# Editing an antibody against a Micrococcus regulator domain

The target comes from a Micrococcus protein containing a LytR/CpsA/Psr regulator C-terminal domain. The binder is an antibody Fv, made of heavy-chain and light-chain variable domains, and at the start it has no reliably modelled position on the target. Nothing here was measured: every structure and every effect on binding is a model's prediction.

Target sequence: MRGTHVTVYNATRSQGLAASYAQRLTSAGYTSVDAKNWSGYGIQSSTVLYNGSANKAAAEAVGKELGFPVMQTPNLQVNGVAVVVTG

Starting design: VH: QVQLQQSGPELVRPGVSVKISCKGSGYTFTKYTMHWVKQSHAESLEWIGVIEPALNMANYNQKFKDKATMTVDISSSTAYLELARLTSEDSAIYYCARELDDYRGFDYWGQGTLVTVSS VL: DIVMTQTPKFLLVSAGDKVTITCKASQSVGKLLTWYQQKPGQSPKLLIYYTSKRYAGVPDRFTGSGYGTDFTFTISTVQAEDLAVYFCQQTRQEPYTFGGGTKVEIK

Backbone model:
């Protein structure tokens, strides 16, 4: 069902926030989900990131599942979807 | 099986730049962030910064912002550290290190690259 | 920047002794405190993460404890192979910062 790779990035100082969102996605049927710390900047609120039209539908599905807006970025250089969580 | 293999030692004159490589193997390179650490002597470790390979985004310790440039080449699973306008204060061992996840520190380190800036 | 003050700077001990190293943070780091071992000529090796959890393969003579600003690392029965410099590191906020290190020598 949800074969798109999703990486959840923790943009907070709260330990384990990305892992908890990753578990929520796994429970929703996503089969490939990782959690790690956010190393970037410029994201003020929780957001789903994608690059290229081929990933847009998957990003919108993740955004609907989590209640987050979706944003295209050329910086995402792997296939799949990134989720940045701020709270 | 996880290994971070760094390029060999550099002996250079002041004012030049060097570019150190760190090749990751035994894991999916884009699943982990890469960090760089400077060791000036046995008891001095300094964090240079972090780069996110999947986003090609870096964040620097302000102390190193004008000295260091971090990049990645995802296709070769290699991270790079470029050090500009070297002085004797840049002589050190430079390490790449992989961050585990959002709970933990650095679980794998490269073997280190000695940079010696001679006059 | 969060300053990590590590004490002592040097220990000369006998095999079998208990080693205790402390790190004090200039502001709270919660439990995001890591301990590394660096043997002569080697890169650092992760021993303890999240204050007290041993990384895979690390012997149980190595322990850590603490919270907030005060952290302790202990080698319960030091062995000759434990000759190294030990570092604490906070990962609560960037820039990540290290303690000044503790050199442990075995006589």
């Amino acid at each position: 069902m949800r074969g798109t790779h999703v990486t959840v990035y923790n943009a907070t100082r709260s330990q384990g926030l990305a892992a908890s969102y990753a578990q929520r996605l796994t429970s929703a049927g996503y089969t490939s989900v990782d959690a790690k710390n956010w190393s970037g900047y410029g994201i003020q609120s929780s957001t789903v990131l994608y690059n290229g039209s081929a990933n847009k539908a998957a990003a919108e599905a993740v955004g609907k599942e989590l209640g987050f807006p979706v944003m295209q970025t050329p910086n995402l250089q792997v296939n799949g979807v990134a989720v940045v969580v701020t709270g | 099986q996880v290994q971070l293999q760094q390029s060999g030692p550099e002996l250079v004159r002041p004012g030049v730049s060097v570019k150190i490589s760190c090749k990751g193997s035994g894991y999916t390179f884009t699943k982990y962030t890469m960090h760089w650490v400077k060791q000036s002597h046995a008891e001095s470790l300094e964090w240079i910064g972090v780069i996110e390979p999947a986003l090609n985004m870096a964040n620097y310790n302000q102390k190193f912002k004008d000295k260091a440039t971090m990049t990645v080449d995802i296709s070769s699973s290699t991270a790079y550290l470029e050090l500009a306008r070297l002085t004797s204060e840049d002589s050190a061992i430079y390490y790449c290190a992989r961050e585990l996840d959002d709970y933990r520190g650095f679980d794998y380190w490269g073997q280190g690259t000695l940079v010696t800036v001679s006059s | 920047d969060i300053v990590m003050t590590q004490t002592p700077k040097f220990l000369l001990v006998s095999a079998g002794d208990k080693v205790t190293i402390t790190c004090k943070a200039s502001q709270s780091v919660g439990k995001l405190l890591t301990w590394y071992q660096q043997k002569p000529g080697q890169s650092p090796k992760l021993l303890i993460y999240y204050t007290s959890k041993r990384y895979a393969g690390v012997p149980d003579r190595f322990t850590g404890s603490g919270y907030g600003t005060d952290f302790t690392f202990t080698i319960s029965t030091v062995q000759a192979e434990d000759l190294a410099v030990y570092f604490c590191q906070q990962t609560r906020q960037e820039p990540y910062t290290f303690g000044g290190g503790t050199k442990v020598e075995i006589k």

Residues are numbered sequentially along each chain, not by an antibody scheme. Each round edits the best design so far, called the reference, and is judged against it.

## Round 1: heavy-chain L55→V and Y103→F

L55 lies in the binding loop CDR-H2 and Y103 in CDR-H3, neither with known contacts. Would you call the edited design a stronger or weaker binder?

Prediction: Weaker.

Shortening the leucine and removing the tyrosine's hydroxyl leaves the placement uncertain, so contacts cannot explain the decline. The starting design remains the reference.

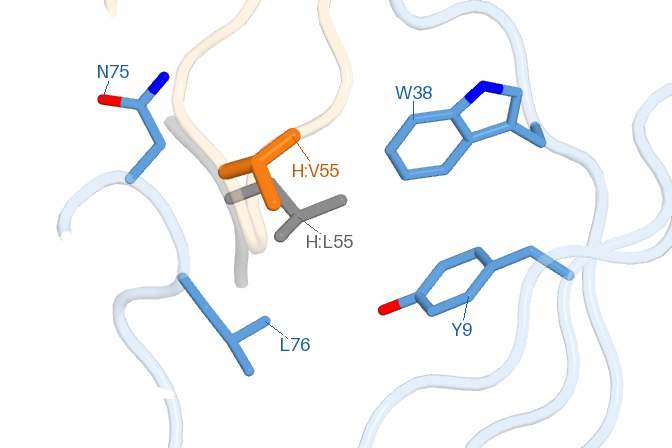
Heavy-chain L55→V near target Y9, W38, N75 and L76, with the old side chain gray, the new one orange and target residues blue. Only one of the repeated predictions is pictured each time, with dashes for its possible hydrogen bonds; the text counts only contacts that most of the models share.

## Round 2: heavy-chain L55→R and Y103→H

The same unplaced residues become a positively charged arginine and a smaller, polar ring. Can you order this variant without worrying about losing binding?

Prediction: No, binding likely drops.

Again no dependable pose emerges, and neither edit can be blamed alone. Both are dropped.

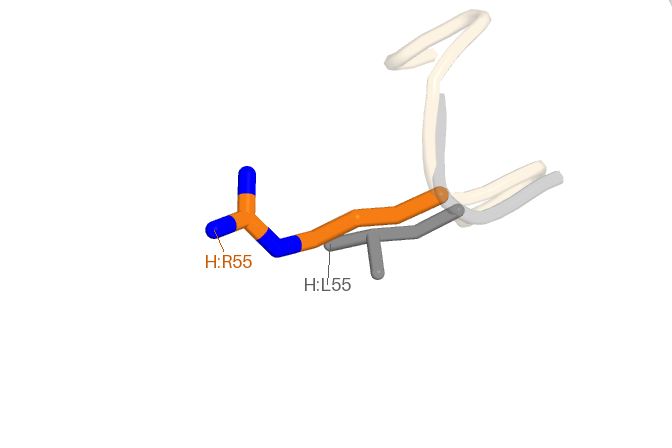
Heavy-chain L55→R, with the old binder laid onto the new pose and no target residue close enough to draw.

## Round 3: heavy-chain K31→D and D102→S

These edits reverse a charge in CDR-H1 and remove one in CDR-H3, at positions with no established contacts. What verdict describes the consequence for binding?

Prediction: Decline.

The variant still has no settled position, leaving the cause open. The reference stays.

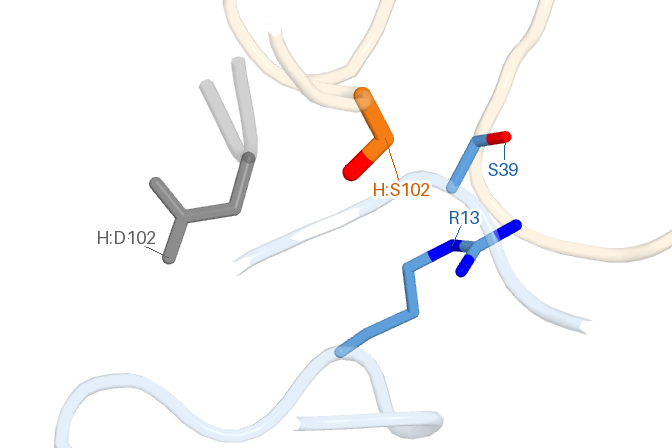
Heavy-chain D102→S near target R13 and S39, with the old binder laid onto the new pose.

## Round 4: heavy-chain L55→V and D102→F

Valine at 55 now accompanies an aromatic ring in place of the acid at 102. Neither original residue has a known partner. Would this variant outcompete the reference?

Prediction: No, plausibly it would lose.

Its placement is too uncertain to supply a reason, and neither edit is kept.

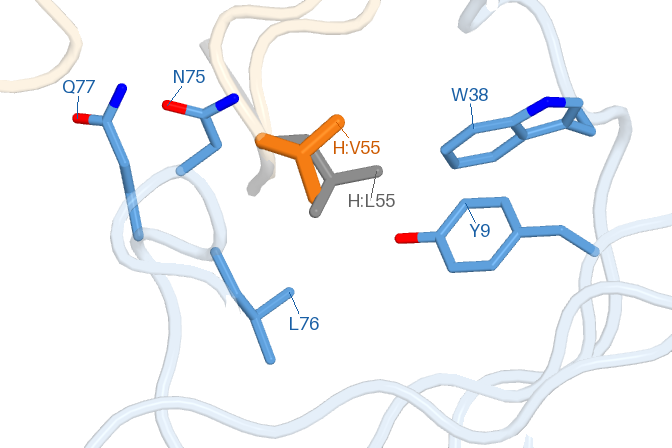
Heavy-chain L55→V near target Y9, W38, N75, L76 and Q77.

## Round 5: heavy-chain E52→D

E52, in CDR-H2, has no assignable contacts. Aspartate keeps its negative charge on a side chain one carbon shorter. Is that harmful or helpful to the complex?

Prediction: Helpful.

A credible pose appears, with D52 forming a salt bridge to target K36. Since the charge is unchanged, the shorter reach probably places it better against the lysine. This design becomes the reference.

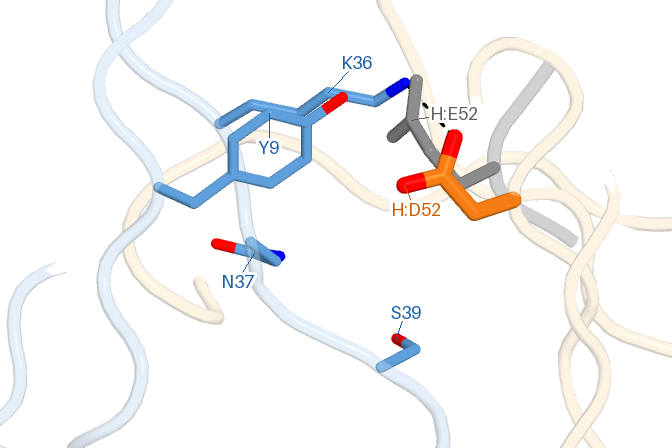
Heavy-chain E52→D beside target Y9, K36, N37 and S39.

## Round 6: heavy-chain L55→F

L55 now rests against target Y9, W38 and L76. With a phenylalanine there, would you expect a stronger or weaker binder?

Prediction: Much stronger.

F55 keeps those partners and also reaches target L49, N75 and A82. The larger ring seems to fill this mostly hydrophobic pocket more completely.

Heavy-chain N59 gains a hydrogen bond to the backbone of target S39. Some contacts go: heavy-chain P53 with target Q77, heavy-chain M57 with target W38, and the salt bridge from light-chain E94 to target R13. The edit is carried forward.

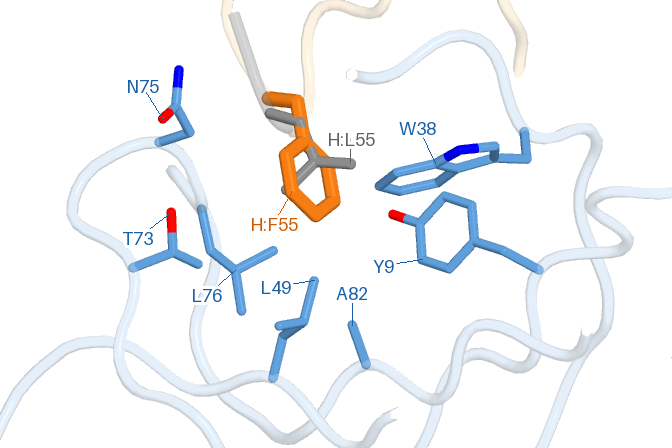
Heavy-chain L55→F among target Y9, W38, L49, N75, L76 and A82.

## Round 7: heavy-chain D52→Q

D52 pairs with target K36, and glutamine is longer and neutral. Can you order this edit without risking binding?

Prediction: No, binding likely drops sharply.

Q52 lies against target W38 and the salt bridge disappears. Heavy-chain T30 also loses its backbone hydrogen bond to target K36, while heavy-chain A54 and M57 lose contact with target V78 and G40, respectively. The charge pair may therefore position the surrounding loops too. D52 stays.

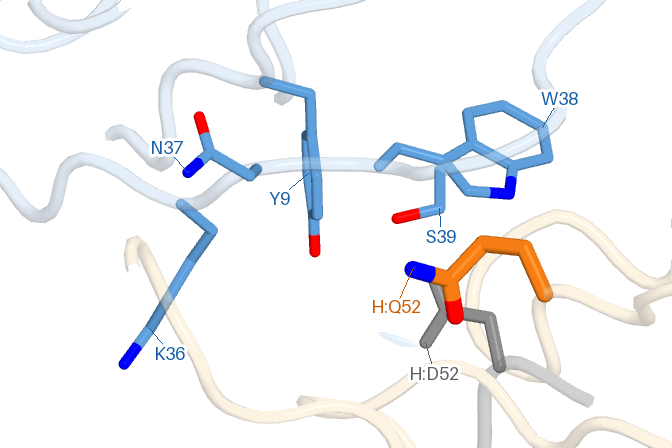
Heavy-chain D52→Q beside target Y9, K36, N37, W38 and S39.

## Round 8: heavy-chain T33→L

T33, in CDR-H1, only grazes target K36, N37 and S39. What does a bulkier, nonpolar leucine mean for binding?

Prediction: Decline.

L33 does press against target K36 and N37, and heavy-chain D52 gains a hydrogen bond to target Y9. However, heavy-chain D102 and Y103 lose hydrogen bonds to target N10, and heavy-chain N56 leaves target Q77. Nonpolar bulk at this polar spot may displace more useful contacts. The edit is discarded.

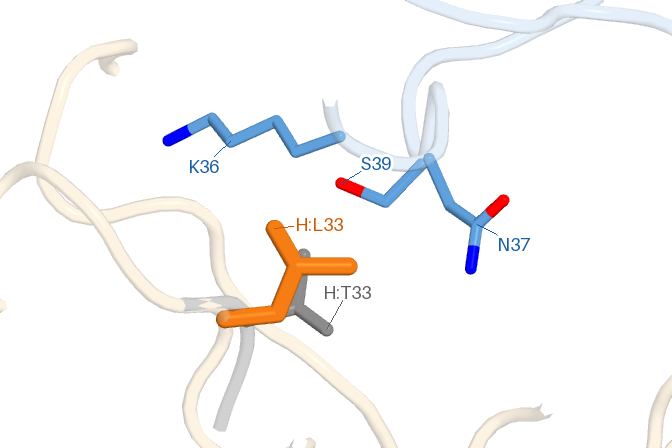
Heavy-chain T33→L beside target K36, N37 and S39.

## Round 9: heavy-chain D102→N

D102 hydrogen-bonds to target N10 and the backbone of G16, and touches Q15. Its own backbone bonds to target N37. Would the similarly shaped but neutral asparagine outcompete the reference?

Prediction: No, plausibly it would lose by a wide margin.

Only the backbone bond to target N37 survives, and heavy-chain Y103 no longer rests on target N10. The site apparently needs a carboxylate, whose oxygens both accept hydrogen bonds, whereas an amide replaces one with a donor. The reference stands.

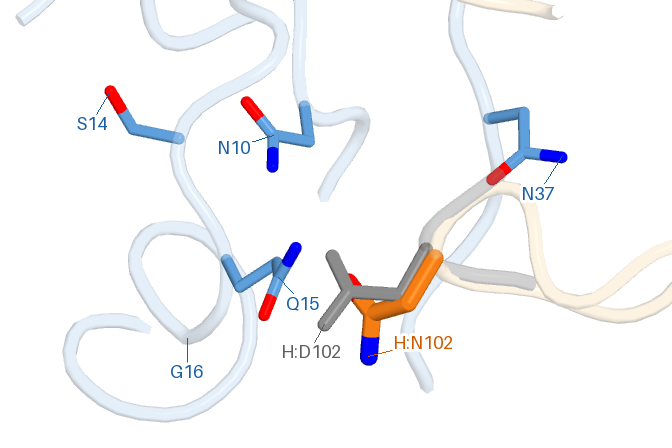
Heavy-chain D102→N near target N10, S14, Q15, G16 and N37.

## Round 10: heavy-chain T30→D

T30, in CDR-H1, bonds through its backbone to target K36 and leans on target V78. Is aspartate here harmful or helpful?

Prediction: Neither; roughly neutral.

D30 keeps both contacts, though heavy-chain framework residue I74 loses touch with target Q77. The tolerance may arise because either residue can supply a backbone bond. T30 is retained.

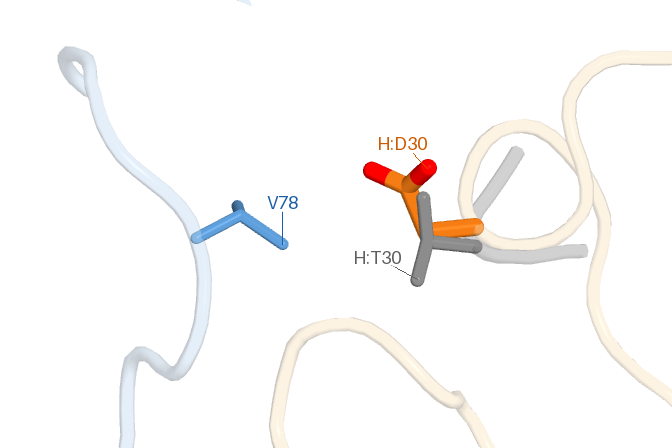
Heavy-chain T30→D beside target V78.

## Round 11: heavy-chain F55→I and Y103→E

F55 occupies the pocket around target Y9 and W38. Y103 lies against target N10, R13 and N37, with hydrogen bonds to R13, N37 and the backbones of N10 and W38. Do these edits make a stronger or weaker binder?

Prediction: Much weaker.

The model can no longer place the antibody reliably. Removing two well-connected rings probably costs too much packing, although their shares cannot be separated. Both edits are rejected.

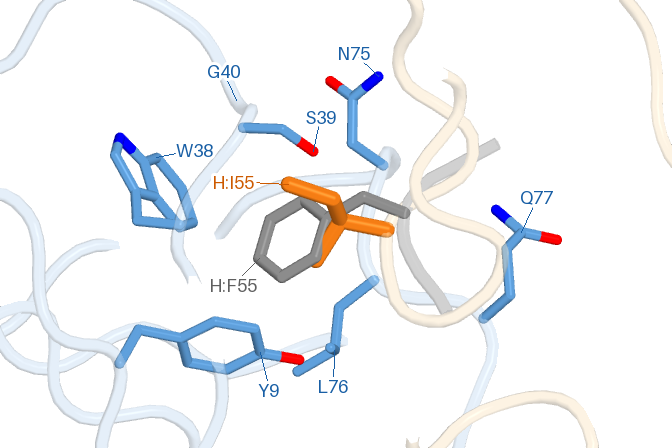
Heavy-chain F55→I near target Y9, W38, N75 and L76, with the variant laid onto the earlier design's pose.

## Round 12: heavy-chain N59→A

N59, in CDR-H2, hydrogen-bonds to the backbone of target S39. Could you order the alanine version and count on keeping binding?

Prediction: No, binding likely drops.

A59 merely brushes target S39, and its methyl group cannot make the hydrogen bond. A new contact between heavy-chain K31 and target D34 apparently fails to compensate. N59 stays.

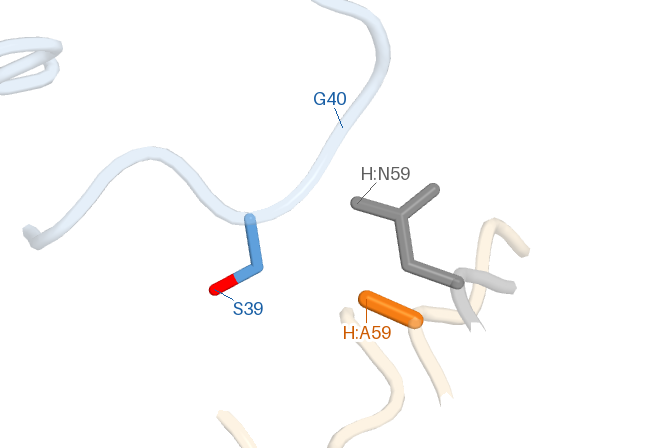
Heavy-chain N59→A beside target S39 and G40.

## Round 13: heavy-chain Y32→F

Y32, in CDR-H1, makes only glancing contact with target K36. What verdict sums up the effect on binding of removing its hydroxyl?

Prediction: None.

F32 skims target K36 just as lightly, and heavy-chain I74 loses contact with target Q77. The hydroxyl seems to contribute little. With the designs about level, the reference is unchanged.

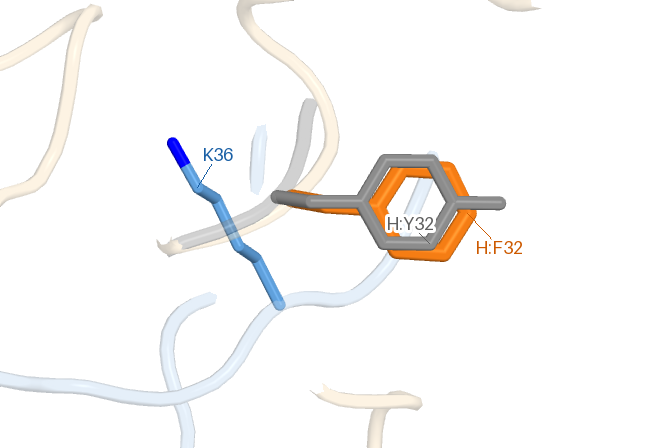
Heavy-chain Y32→F beside target K36.

## Round 14: heavy-chain T33→N and D102→E

T33 sits loosely by target K36, N37 and S39, while D102 engages target N10, Q15, G16 and N37. Would an amide at 33 and a longer acid at 102 outcompete the reference?

Prediction: Yes, plausibly they would.

N33 hydrogen-bonds to target K36 and the backbone of N37. E102 keeps the bonds to target N10 and N37 and now bonds to the backbone of G16, L17, A18 and A19. A helix begins there, and the exposed NH groups at a helix's start suit a negative charge, which glutamate's extra length probably brings within reach.

Heavy-chain K31, P53 and M57 gain contacts, while heavy-chain N56, L100 and Y103 lose some. Neither edit was tried alone, so the credit belongs to the pair, and both enter the reference.

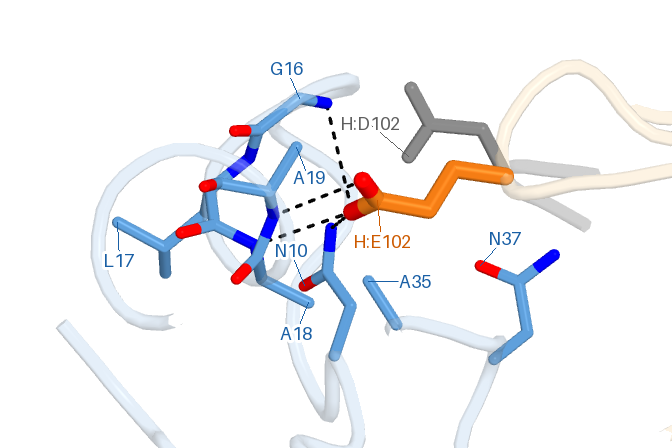
Heavy-chain D102→E beside target N10, G16, L17, A18, A19 and N37.

## Round 15: heavy-chain D52→S

D52 still forms its salt bridge with target K36. Is a small, neutral serine harmful or helpful to the complex?

Prediction: Very harmful.

S52 only grazes target S39. The salt bridge goes, as do the bonds from heavy-chain T30 and N33 to target K36. New contacts from heavy-chain K31, N59 and L100 do not appear to make up for this. Alongside the glutamate and glutamine results, this suggests that position 52 needs both negative charge and short reach. D52 is kept.

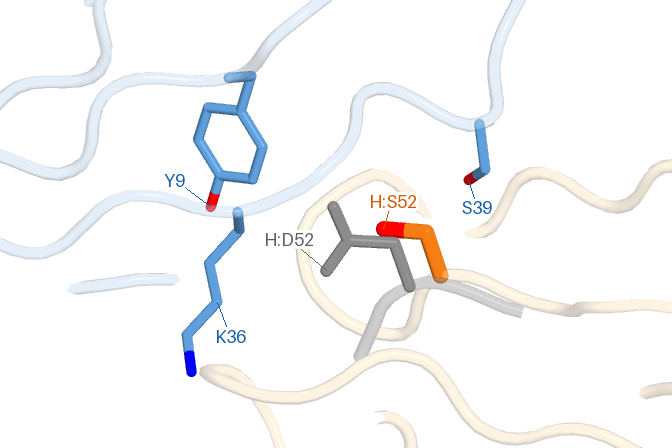
Heavy-chain D52→S beside target Y9, K36 and S39.

## Round 16: heavy-chain P53→T and E99→R

The backbone of P53, in CDR-H2, bonds to target Q77, and E99, in CDR-H3, hydrogen-bonds to target N37. Would you call the edited design stronger or weaker?

Prediction: Much weaker.

No trustworthy pose remains. Losing proline may loosen CDR-H2, and arginine may be unwelcome near target K36, but either edit could be responsible. Neither is kept.

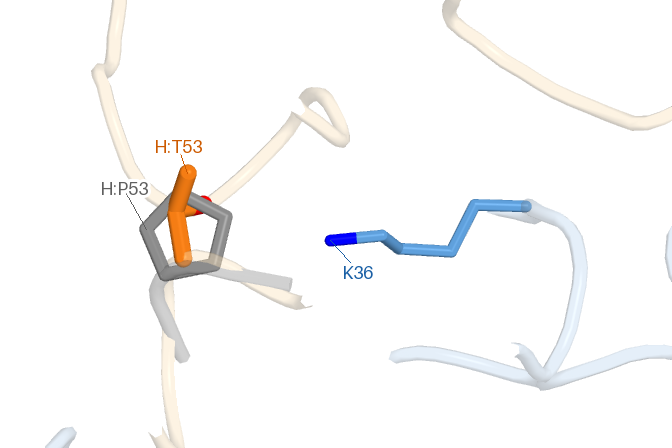
Heavy-chain P53→T near target K36, with the variant laid onto the earlier design's pose.

## Round 17: light-chain L32→T and Q93→W

L32, in CDR-L1, rests on target Q15, and Q93, in CDR-L3, has slight contact with target R13. Can you order this pair without worrying about losing binding?

Prediction: Yes, binding should improve.

T32 hydrogen-bonds to target Q15, and W93 lies against target R13, as aromatic rings often do with arginine. Light-chain R92 gains a backbone bond to target R13, and their positive charges no longer sit close together. Any of these changes could contribute, and both edits are kept.

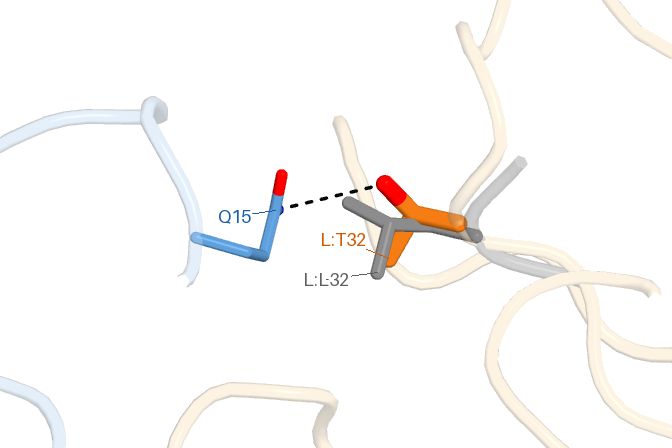
Light-chain L32→T beside target Q15.

## What this target wants from a binder

The best design is the one from round 17, with heavy-chain T33→N, E52→D, L55→F and D102→E, plus light-chain L32→T and Q93→W. It has a confidently modelled interface and is predicted to bind far better than the start.

Final design: VH: QVQLQQSGPELVRPGVSVKISCKGSGYTFTKYNMHWVKQSHAESLEWIGVIDPAFNMANYNQKFKDKATMTVDISSSTAYLELARLTSEDSAIYYCARELDEYRGFDYWGQGTLVTVSS VL: DIVMTQTPKFLLVSAGDKVTITCKASQSVGKTLTWYQQKPGQSPKLLIYYTSKRYAGVPDRFTGSGYGTDFTFTISTVQAEDLAVYFCQQTRWEPYTFGGGTKVEIK

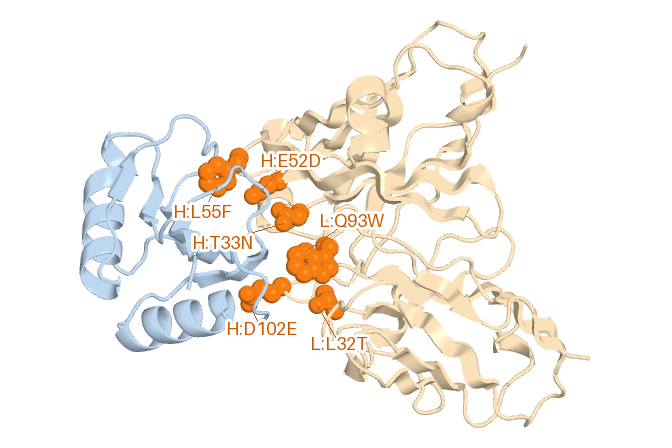
The whole final complex, with the target pale blue, the binder pale orange and side chains that differ from the start as orange spheres.

The predictions favor three heavy-chain anchors. Position 52 needs a short acid facing target K36. Position 55 suits a large aromatic ring in the pocket of target Y9, W38, L49 and L76. Position 102 needs an acid by target N10, with glutamate also reaching the backbone from target G16 to A19.

Around these, the predictions favor polar partners for polar residues: heavy-chain N33 at target K36 and N37, and light-chain T32 at target Q15. Light-chain W93 offers target R13 a broad ring. Each of these three is supported only as part of a paired edit. Heavy-chain positions 30 and 32 tolerate the substitutions tried.

On the heavy chain, the predictions argue against neutralizing 52 or 102, placing leucine at 33, or trimming N59 to alanine. They also disfavor removing the rings at 55 and 103 together, or combining P53→T with E99→R.